Researcher: The target is a DUF4325 domain-containing protein from Sphingobacteriaceae: MDLMISQVIDGNTAIAPSKGESVHEKIKQALIDQETVILDFTGMELMTTAFLNSAIGQLYAEFSTELLRDKLKIKWISQSDAVLLKKVTDTAKIYFANPADFEGNINERING

The starting nanobody, numbered sequentially like the target, is: QVQLQESGGGLVQAGGSLRLSCAASGRTDSVDNMGWFRQAPGKEREFVATVNLESGSAVYADFVKGRFTLSRDNAKNMVYLQMNSLKPEDTAVYYCGANDLNLEVINPGVYDYWGQGTQVTVSS

Modeller: All structures and outcomes here are model predictions, untested by experiment.

Researcher: Does p.Ser57Asp/p.Gly109Ala gain or lose affinity against the starting design, our first reference?

Modeller: It loses a great deal of predicted affinity, with no reliable pose. In the binder's CDR2, Ser57 hydrogen-bonds to target Asp70 and Lys73, so an aspartate there might be repelled by Asp70. Gly109, in CDR3, only grazes target Gln79, but alanine could restrict the loop.

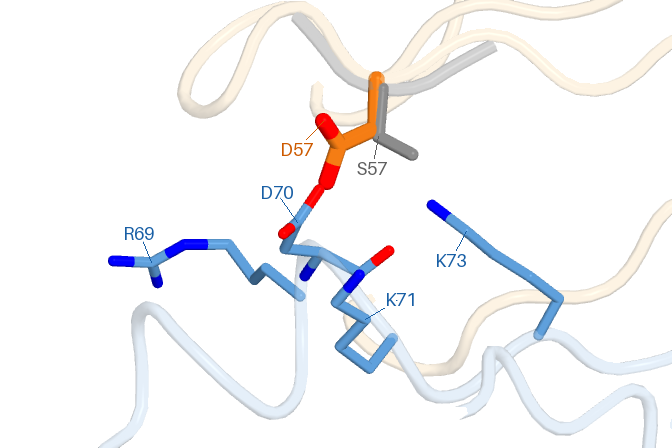
Binder swap p.Ser57Asp, overlaid on the earlier pose near target Arg69, Asp70 and Lys73, with the old side chain gray, the new orange and target residues blue. These views use one predicted model apiece and draw its polar contacts as dashes; the description keeps to bonds found in a majority of the models.

Researcher: Is binding lost with p.Asn102Asp/p.Ile106Leu?

Modeller: No, predicted binding improves, and this becomes the reference. In CDR3, Asn102 hydrogen-bonds to target Thr89, Asp90 and Lys93. Aspartate instead forms salt bridges with target Arg69 and Lys93 and a hydrogen bond to target Tyr60, so negative charge seems to suit this site. Leu106 keeps the backbone pairing with target Ile74 and the packing on Lys75, and adds Ile38. Either swap could be helping.

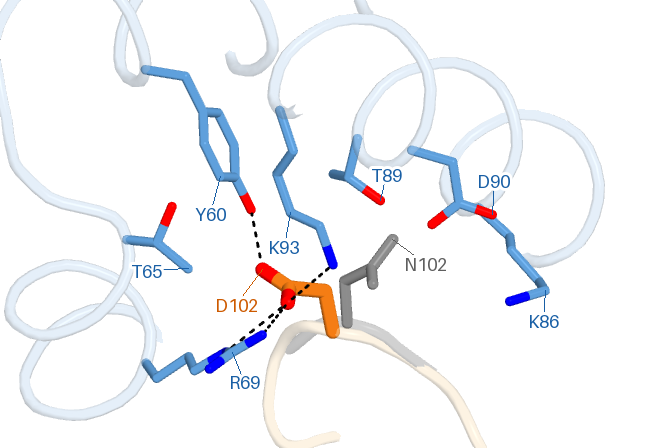
Binder swap p.Asn102Asp, with target Tyr60, Arg69, Asp90 and Lys93.

Researcher: What happens to binding with p.Asn52Leu/p.Ser55Asp?

Modeller: Predicted binding falls sharply, and no dependable pose emerges. Both CDR2 residues lie against target Arg69 in the reference, with Ser55 also touching Asp70. Leucine may suit that charged surface poorly, but the swaps can't be separated.

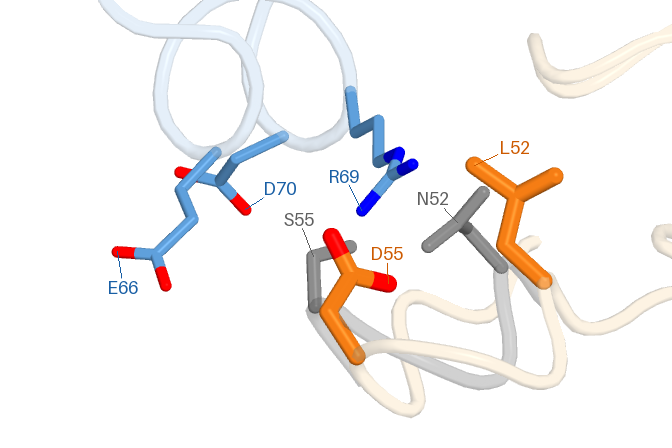
Binder swaps p.Asn52Leu/p.Ser55Asp, with target Glu66, Arg69 and Asp70.

Researcher: Is p.Glu54Leu/p.Leu106Phe bad news for binding?

Modeller: Yes, modelled binding suffers badly. Leu54 still rests on target Arg69, and Phe106 keeps leucine's contacts. Elsewhere, binder Ser57 loses some contact with target Asp70, and binder Glu104 stops packing on Lys73. Removing an acid beside Arg69 may hurt, though the contacts hardly explain so large a drop.

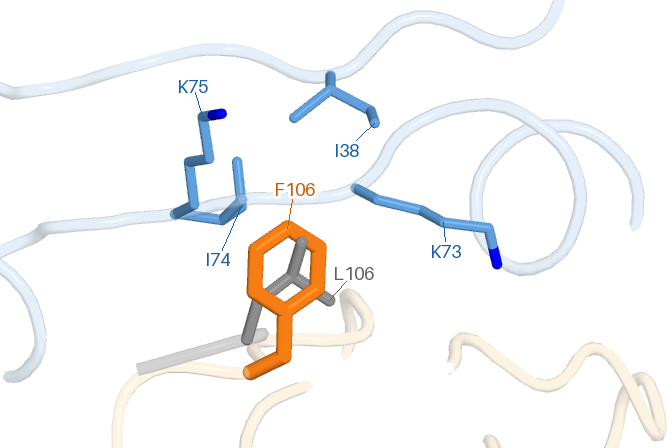
Binder swap p.Leu106Phe, with target Ile38, Lys73, Ile74 and Lys75.

Researcher: Does p.Leu103Phe/p.Leu106Phe cost us anything?

Modeller: Yes, it costs predicted affinity. Binder Leu103 sits in a hydrophobic patch of target Leu68, Leu72 and Ile74. Phenylalanine also reaches Ile56, Tyr60 and Thr89, while Phe106 adds Lys73. However, binder Asp102 ends up near the like-charged target Asp90, and binder Ser57 loses a hydrogen bond to Asp70. The rings may touch more while disturbing their neighbours.

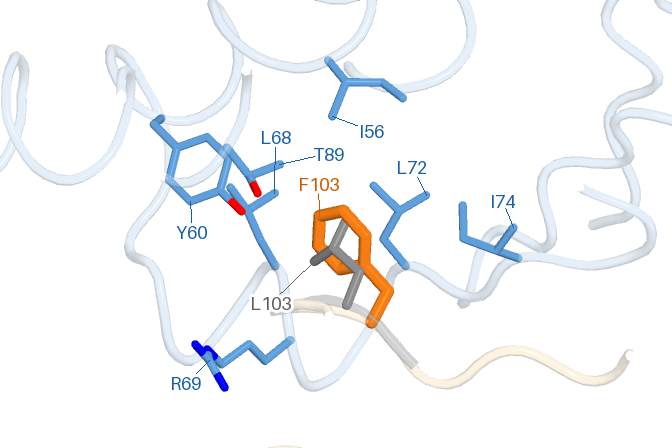
Binder swap p.Leu103Phe, with target Ile56, Tyr60, Leu68, Leu72, Ile74 and Thr89.

Researcher: Does p.Leu101Trp/p.Gly109Pro gain or lose affinity?

Modeller: It loses heavily in the prediction. Tryptophan extends binder position 101 from target Lys86 to Ala82 and Leu85, while Pro109 makes no lasting contact. In CDR2, Glu54 and Ser55 stop packing on target Arg69, so the added bulk or stiffness may shift how the binder sits.

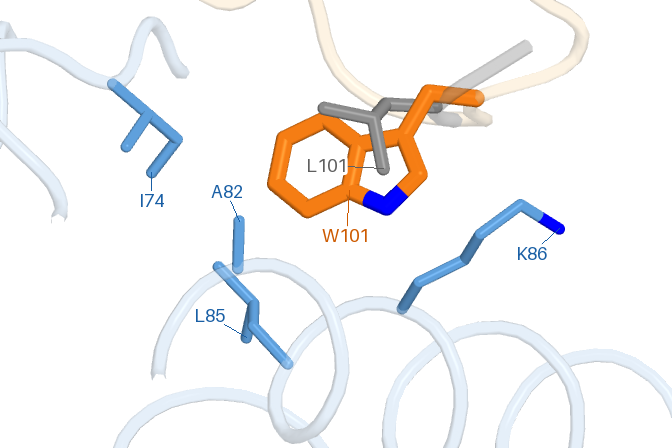
Binder swap p.Leu101Trp, with target Ala82, Leu85 and Lys86.

Researcher: Is binding lost with p.Ser55Asp/p.Glu104Pro?

Modeller: No, binding is predicted to gain, making this the reference. Asp55 forms a salt bridge with target Arg69, despite the nearby Glu66. Pro104 gives up glutamate's salt bridge to target Lys73, but packs on Arg69 and Lys73 and keeps the backbone bond to Ile74, perhaps stiffening the loop. Binder Ser57 lets go of Asp70. Asp55 is evidently tolerated here, so the earlier collapse may reflect Leu52 or the different context.

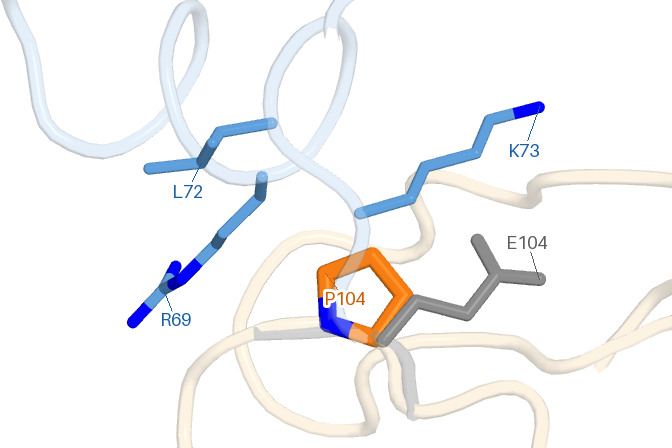
Binder swap p.Glu104Pro, with target Arg69, Leu72 and Lys73.

Researcher: What happens with p.Ser57Thr/p.Gly109Ser?

Modeller: Predicted binding increases, and both swaps join the reference. Ser57 by now only brushes target Arg69, whereas threonine, with its extra methyl, packs on Arg69 and Asp70. Ser109 makes a backbone hydrogen bond to target Gln79. Binder Val59 also meets Asp70, and the backbone of the binder's framework Tyr60 bonds to Lys73, suggesting a snugger fit.

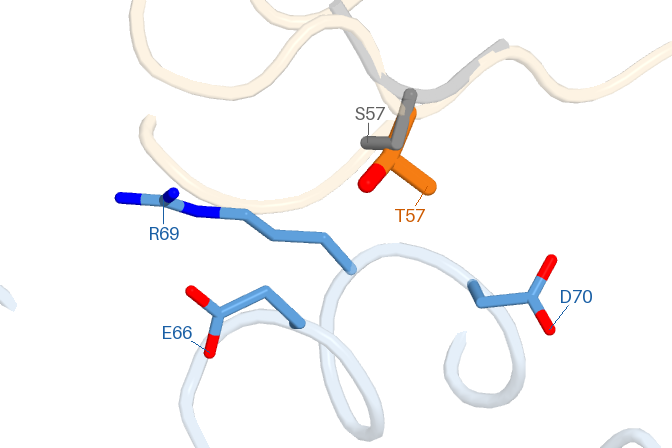
Binder swap p.Ser57Thr, with target Glu66, Arg69 and Asp70.

Researcher: Is p.Leu103Tyr/p.Asn107Arg bad news?

Modeller: Yes, predicted binding suffers greatly, and the pose changes. Tyr103 leaves target Leu68 and Leu72, lying instead on Ile74, Ile77, Ala82 and Leu85. Its hydroxyl may be unwelcome in the original patch. Binder Asn107 hydrogen-bonds to the backbone of target Trp76 and Ile77, whereas arginine here lies against Gln79 and Ser80.

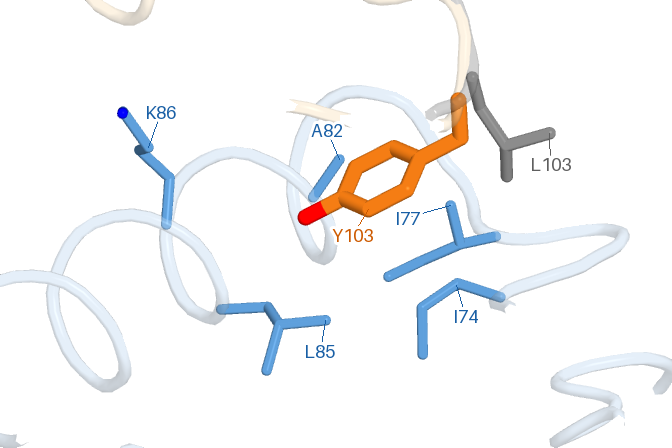
Binder swap p.Leu103Tyr, with the old binder overlaid on the new pose near target Ile74, Ile77, Ala82 and Leu85.

Researcher: Does p.Thr57Tyr/p.Pro104Gln cost us anything?

Modeller: Yes, a lot of predicted binding. Tyr57 abandons target Arg69 and Asp70 and only skims Lys73, perhaps being too large. Gln104 keeps the Ile74 backbone bond but trades proline's packing for a hydrogen bond to Lys73. Binder Val59 and Tyr60 lose their recently gained contacts.

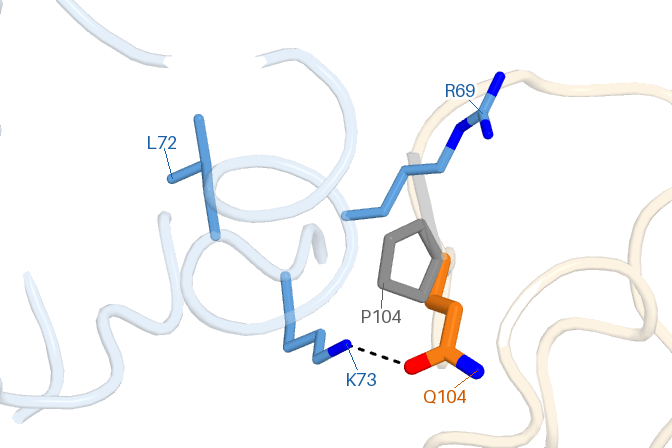
Binder swap p.Pro104Gln, with target Arg69, Leu72 and Lys73.

Researcher: Does p.Asp100Pro/p.Asp102Gly gain or lose affinity?

Modeller: It loses predicted affinity. Pro100 keeps the backbone bond and packing with target Lys86, but not the salt bridge. Gly102 gives up the bridges to target Arg69 and Lys93 and the hydrogen bond to target Tyr60. Leaving those basic residues without these acids is a likely cause.

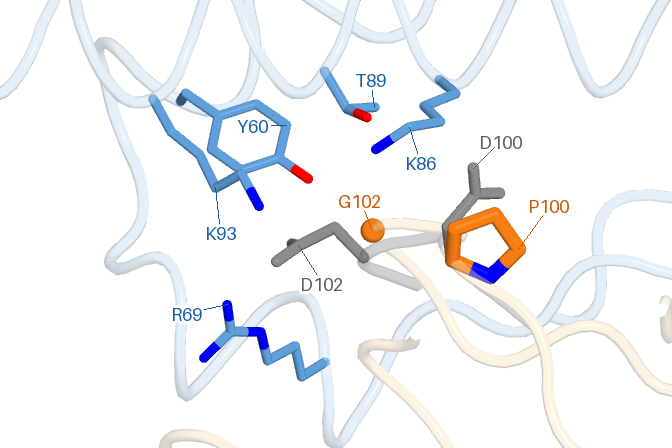
Binder swaps p.Asp100Pro/p.Asp102Gly, with target Tyr60, Arg69, Lys86 and Lys93.

Researcher: Is binding lost with p.Asp55Gly/p.Asn107Arg?

Modeller: Yes, computed binding declines steeply. Arg107 this time keeps asparagine's contacts with target Trp76 and Ile77, so the visible damage is in CDR2. Gly55 loses the salt bridge to target Arg69, as does binder Glu54, and Thr57 exchanges its packing for a hydrogen bond to Asp70.

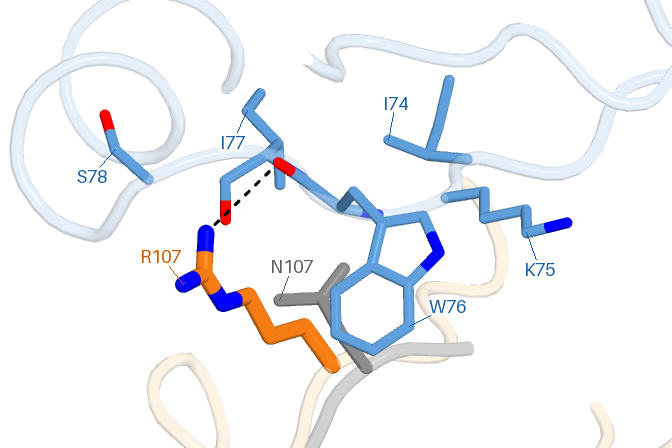
Binder swap p.Asn107Arg, with target Lys75, Trp76 and Ile77.

Researcher: What happens with p.Leu103Val/p.Leu106Ile?

Modeller: Predicted binding decreases greatly. Val103 touches only target Ile74, apparently too short to reach Leu68 and Leu72. Ile106 restores the starting residue, keeping the Ile74 backbone bond and Lys75 packing but losing Lys73. An underfilled hydrophobic patch is a plausible explanation.

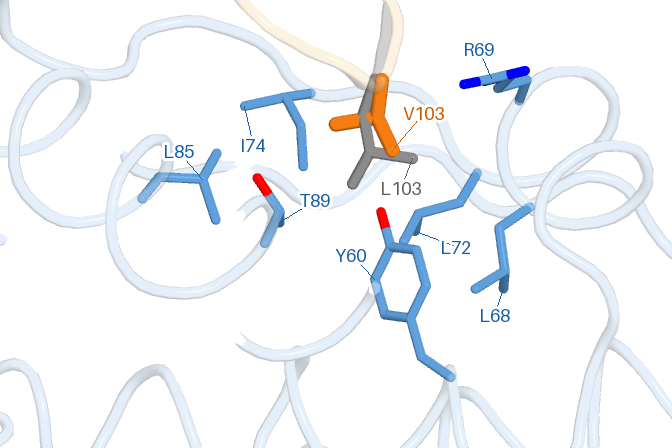
Binder swap p.Leu103Val, with target Leu68, Leu72 and Ile74.

Researcher: Is p.Asn107Met/p.Ser109Val bad news?

Modeller: Yes, modelled binding is far weaker. Met107 still lies on target Trp76, but its side chain cannot donate hydrogen bonds to the Trp76 and Ile77 backbone. Val109 packs on target Gln79 instead of bonding to it. This loop seems to prefer polar partners. Binder Asp55, Val59 and Tyr60 also lose contacts.

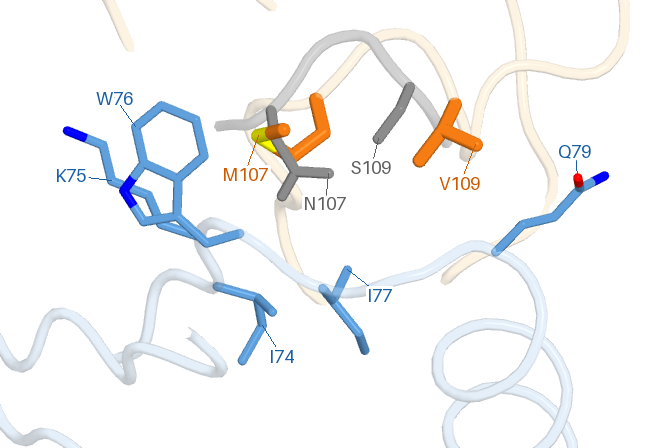
Binder swaps p.Asn107Met/p.Ser109Val, with target Trp76, Ile77 and Gln79.

Researcher: Does p.Leu101Phe/p.Pro104Ile cost us anything?

Modeller: Yes, the predicted cost is large. Phe101 adds target Leu85 to Ala82 and Lys86, but Ile104 keeps only the Ile74 backbone bond. Binder Leu103 slips off target Leu72, and binder Val59 and Tyr60 again lose contacts. Proline's shape may matter more than hydrophobicity.

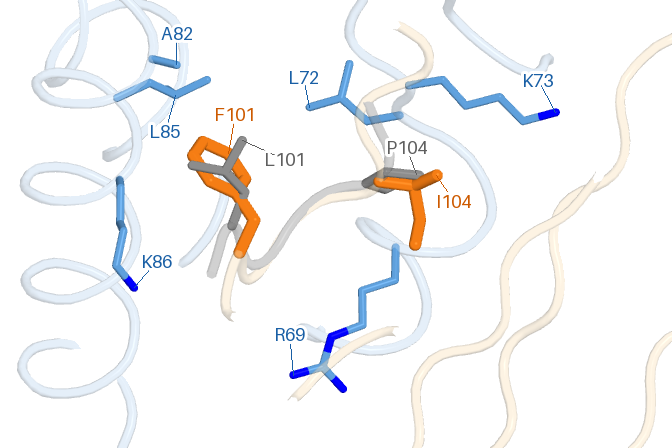
Binder swaps p.Leu101Phe/p.Pro104Ile, with target Arg69, Lys73, Ala82, Leu85 and Lys86.

Researcher: Does p.Pro104Val/p.Asn107Thr gain or lose affinity?

Modeller: It loses much of its predicted affinity. Val104, like isoleucine, fails to pack on target Arg69 and Lys73. Thr107 bonds to the target's Trp76 backbone but not Ile77's, which binder Ser109 picks up. That apparently doesn't compensate, and binder Val59 and Tyr60 lose the same contacts.

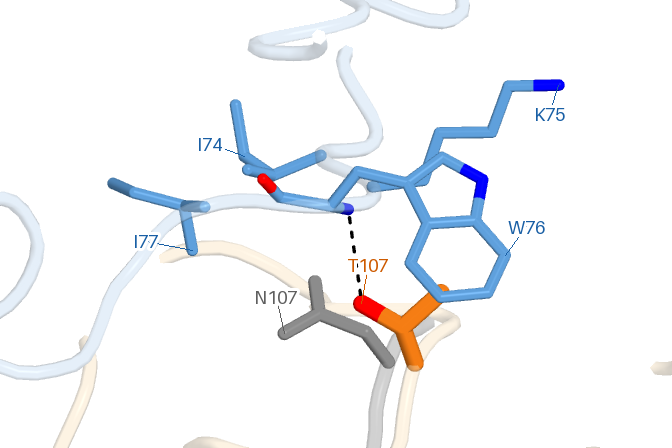
Binder swap p.Asn107Thr, with target Lys75, Trp76 and Ile77.

Researcher: Is binding lost with p.Leu101Gly/p.Leu106Val?

Modeller: Yes, predicted binding declines. Val106 preserves leucine's contacts, but Gly101 loses the packing on target Ala82 and Lys86, and binder Asp100 loses its backbone bond to Lys86. Glycine probably leaves this stretch too loose.

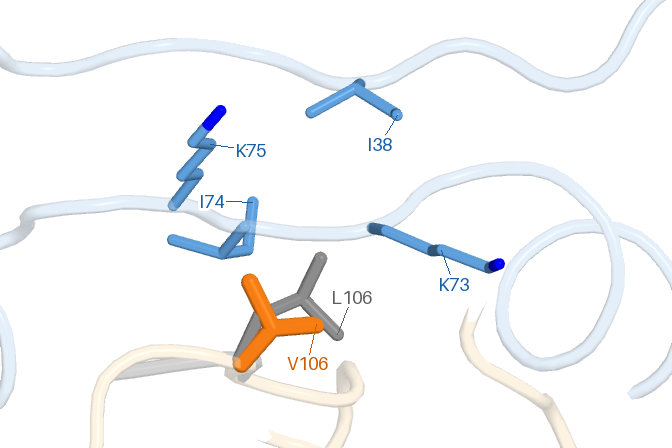
Binder swap p.Leu106Val, with target Lys73, Ile74 and Lys75.

Researcher: Which design is best overall?

Modeller: The reference carrying p.Ser55Asp/p.Ser57Thr/p.Asn102Asp/p.Glu104Pro/p.Ile106Leu/p.Gly109Ser, with a confident interface and far better predicted binding than the start: QVQLQESGGGLVQAGGSLRLSCAASGRTDSVDNMGWFRQAPGKEREFVATVNLEDGTAVYADFVKGRFTLSRDNAKNMVYLQMNSLKPEDTAVYYCGANDLDLPVLNPSVYDYWGQGTQVTVSS

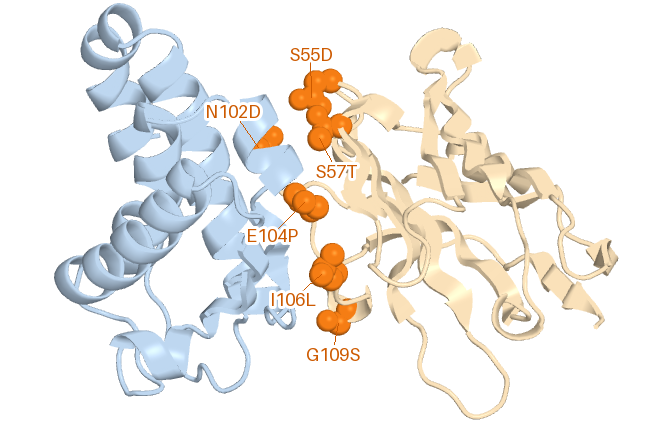
The final complex, with the target pale blue, the binder pale orange and side chains that differ from the start as orange spheres.

Researcher: What does this target want from a binder?

Modeller: The predictions favor a CDR3 that pairs with the target's strand at Ile74 through the backbone of Pro104 and Leu106, with Leu103 filling the Leu68, Leu72 and Ile74 patch. They favor acids facing the target's basic residues: binder Glu54 and Asp55 at Arg69, Asp100 at Lys86, and Asp102 at Arg69 and Lys93. Small polar residues suit the edges, with binder Thr57 against target Asp70, Asn107 at the Trp76 and Ile77 backbone, and Ser109 at Gln79. Binder Leu101 supplies moderate bulk against target Ala82 and Lys86.

They argue against aromatics at binder positions 57, 101, 103 and 106, shrinking Leu101 or Leu103, removing the acids, and replacing Pro104 or Asn107. Because the swaps come in pairs, each single-position preference remains an inference.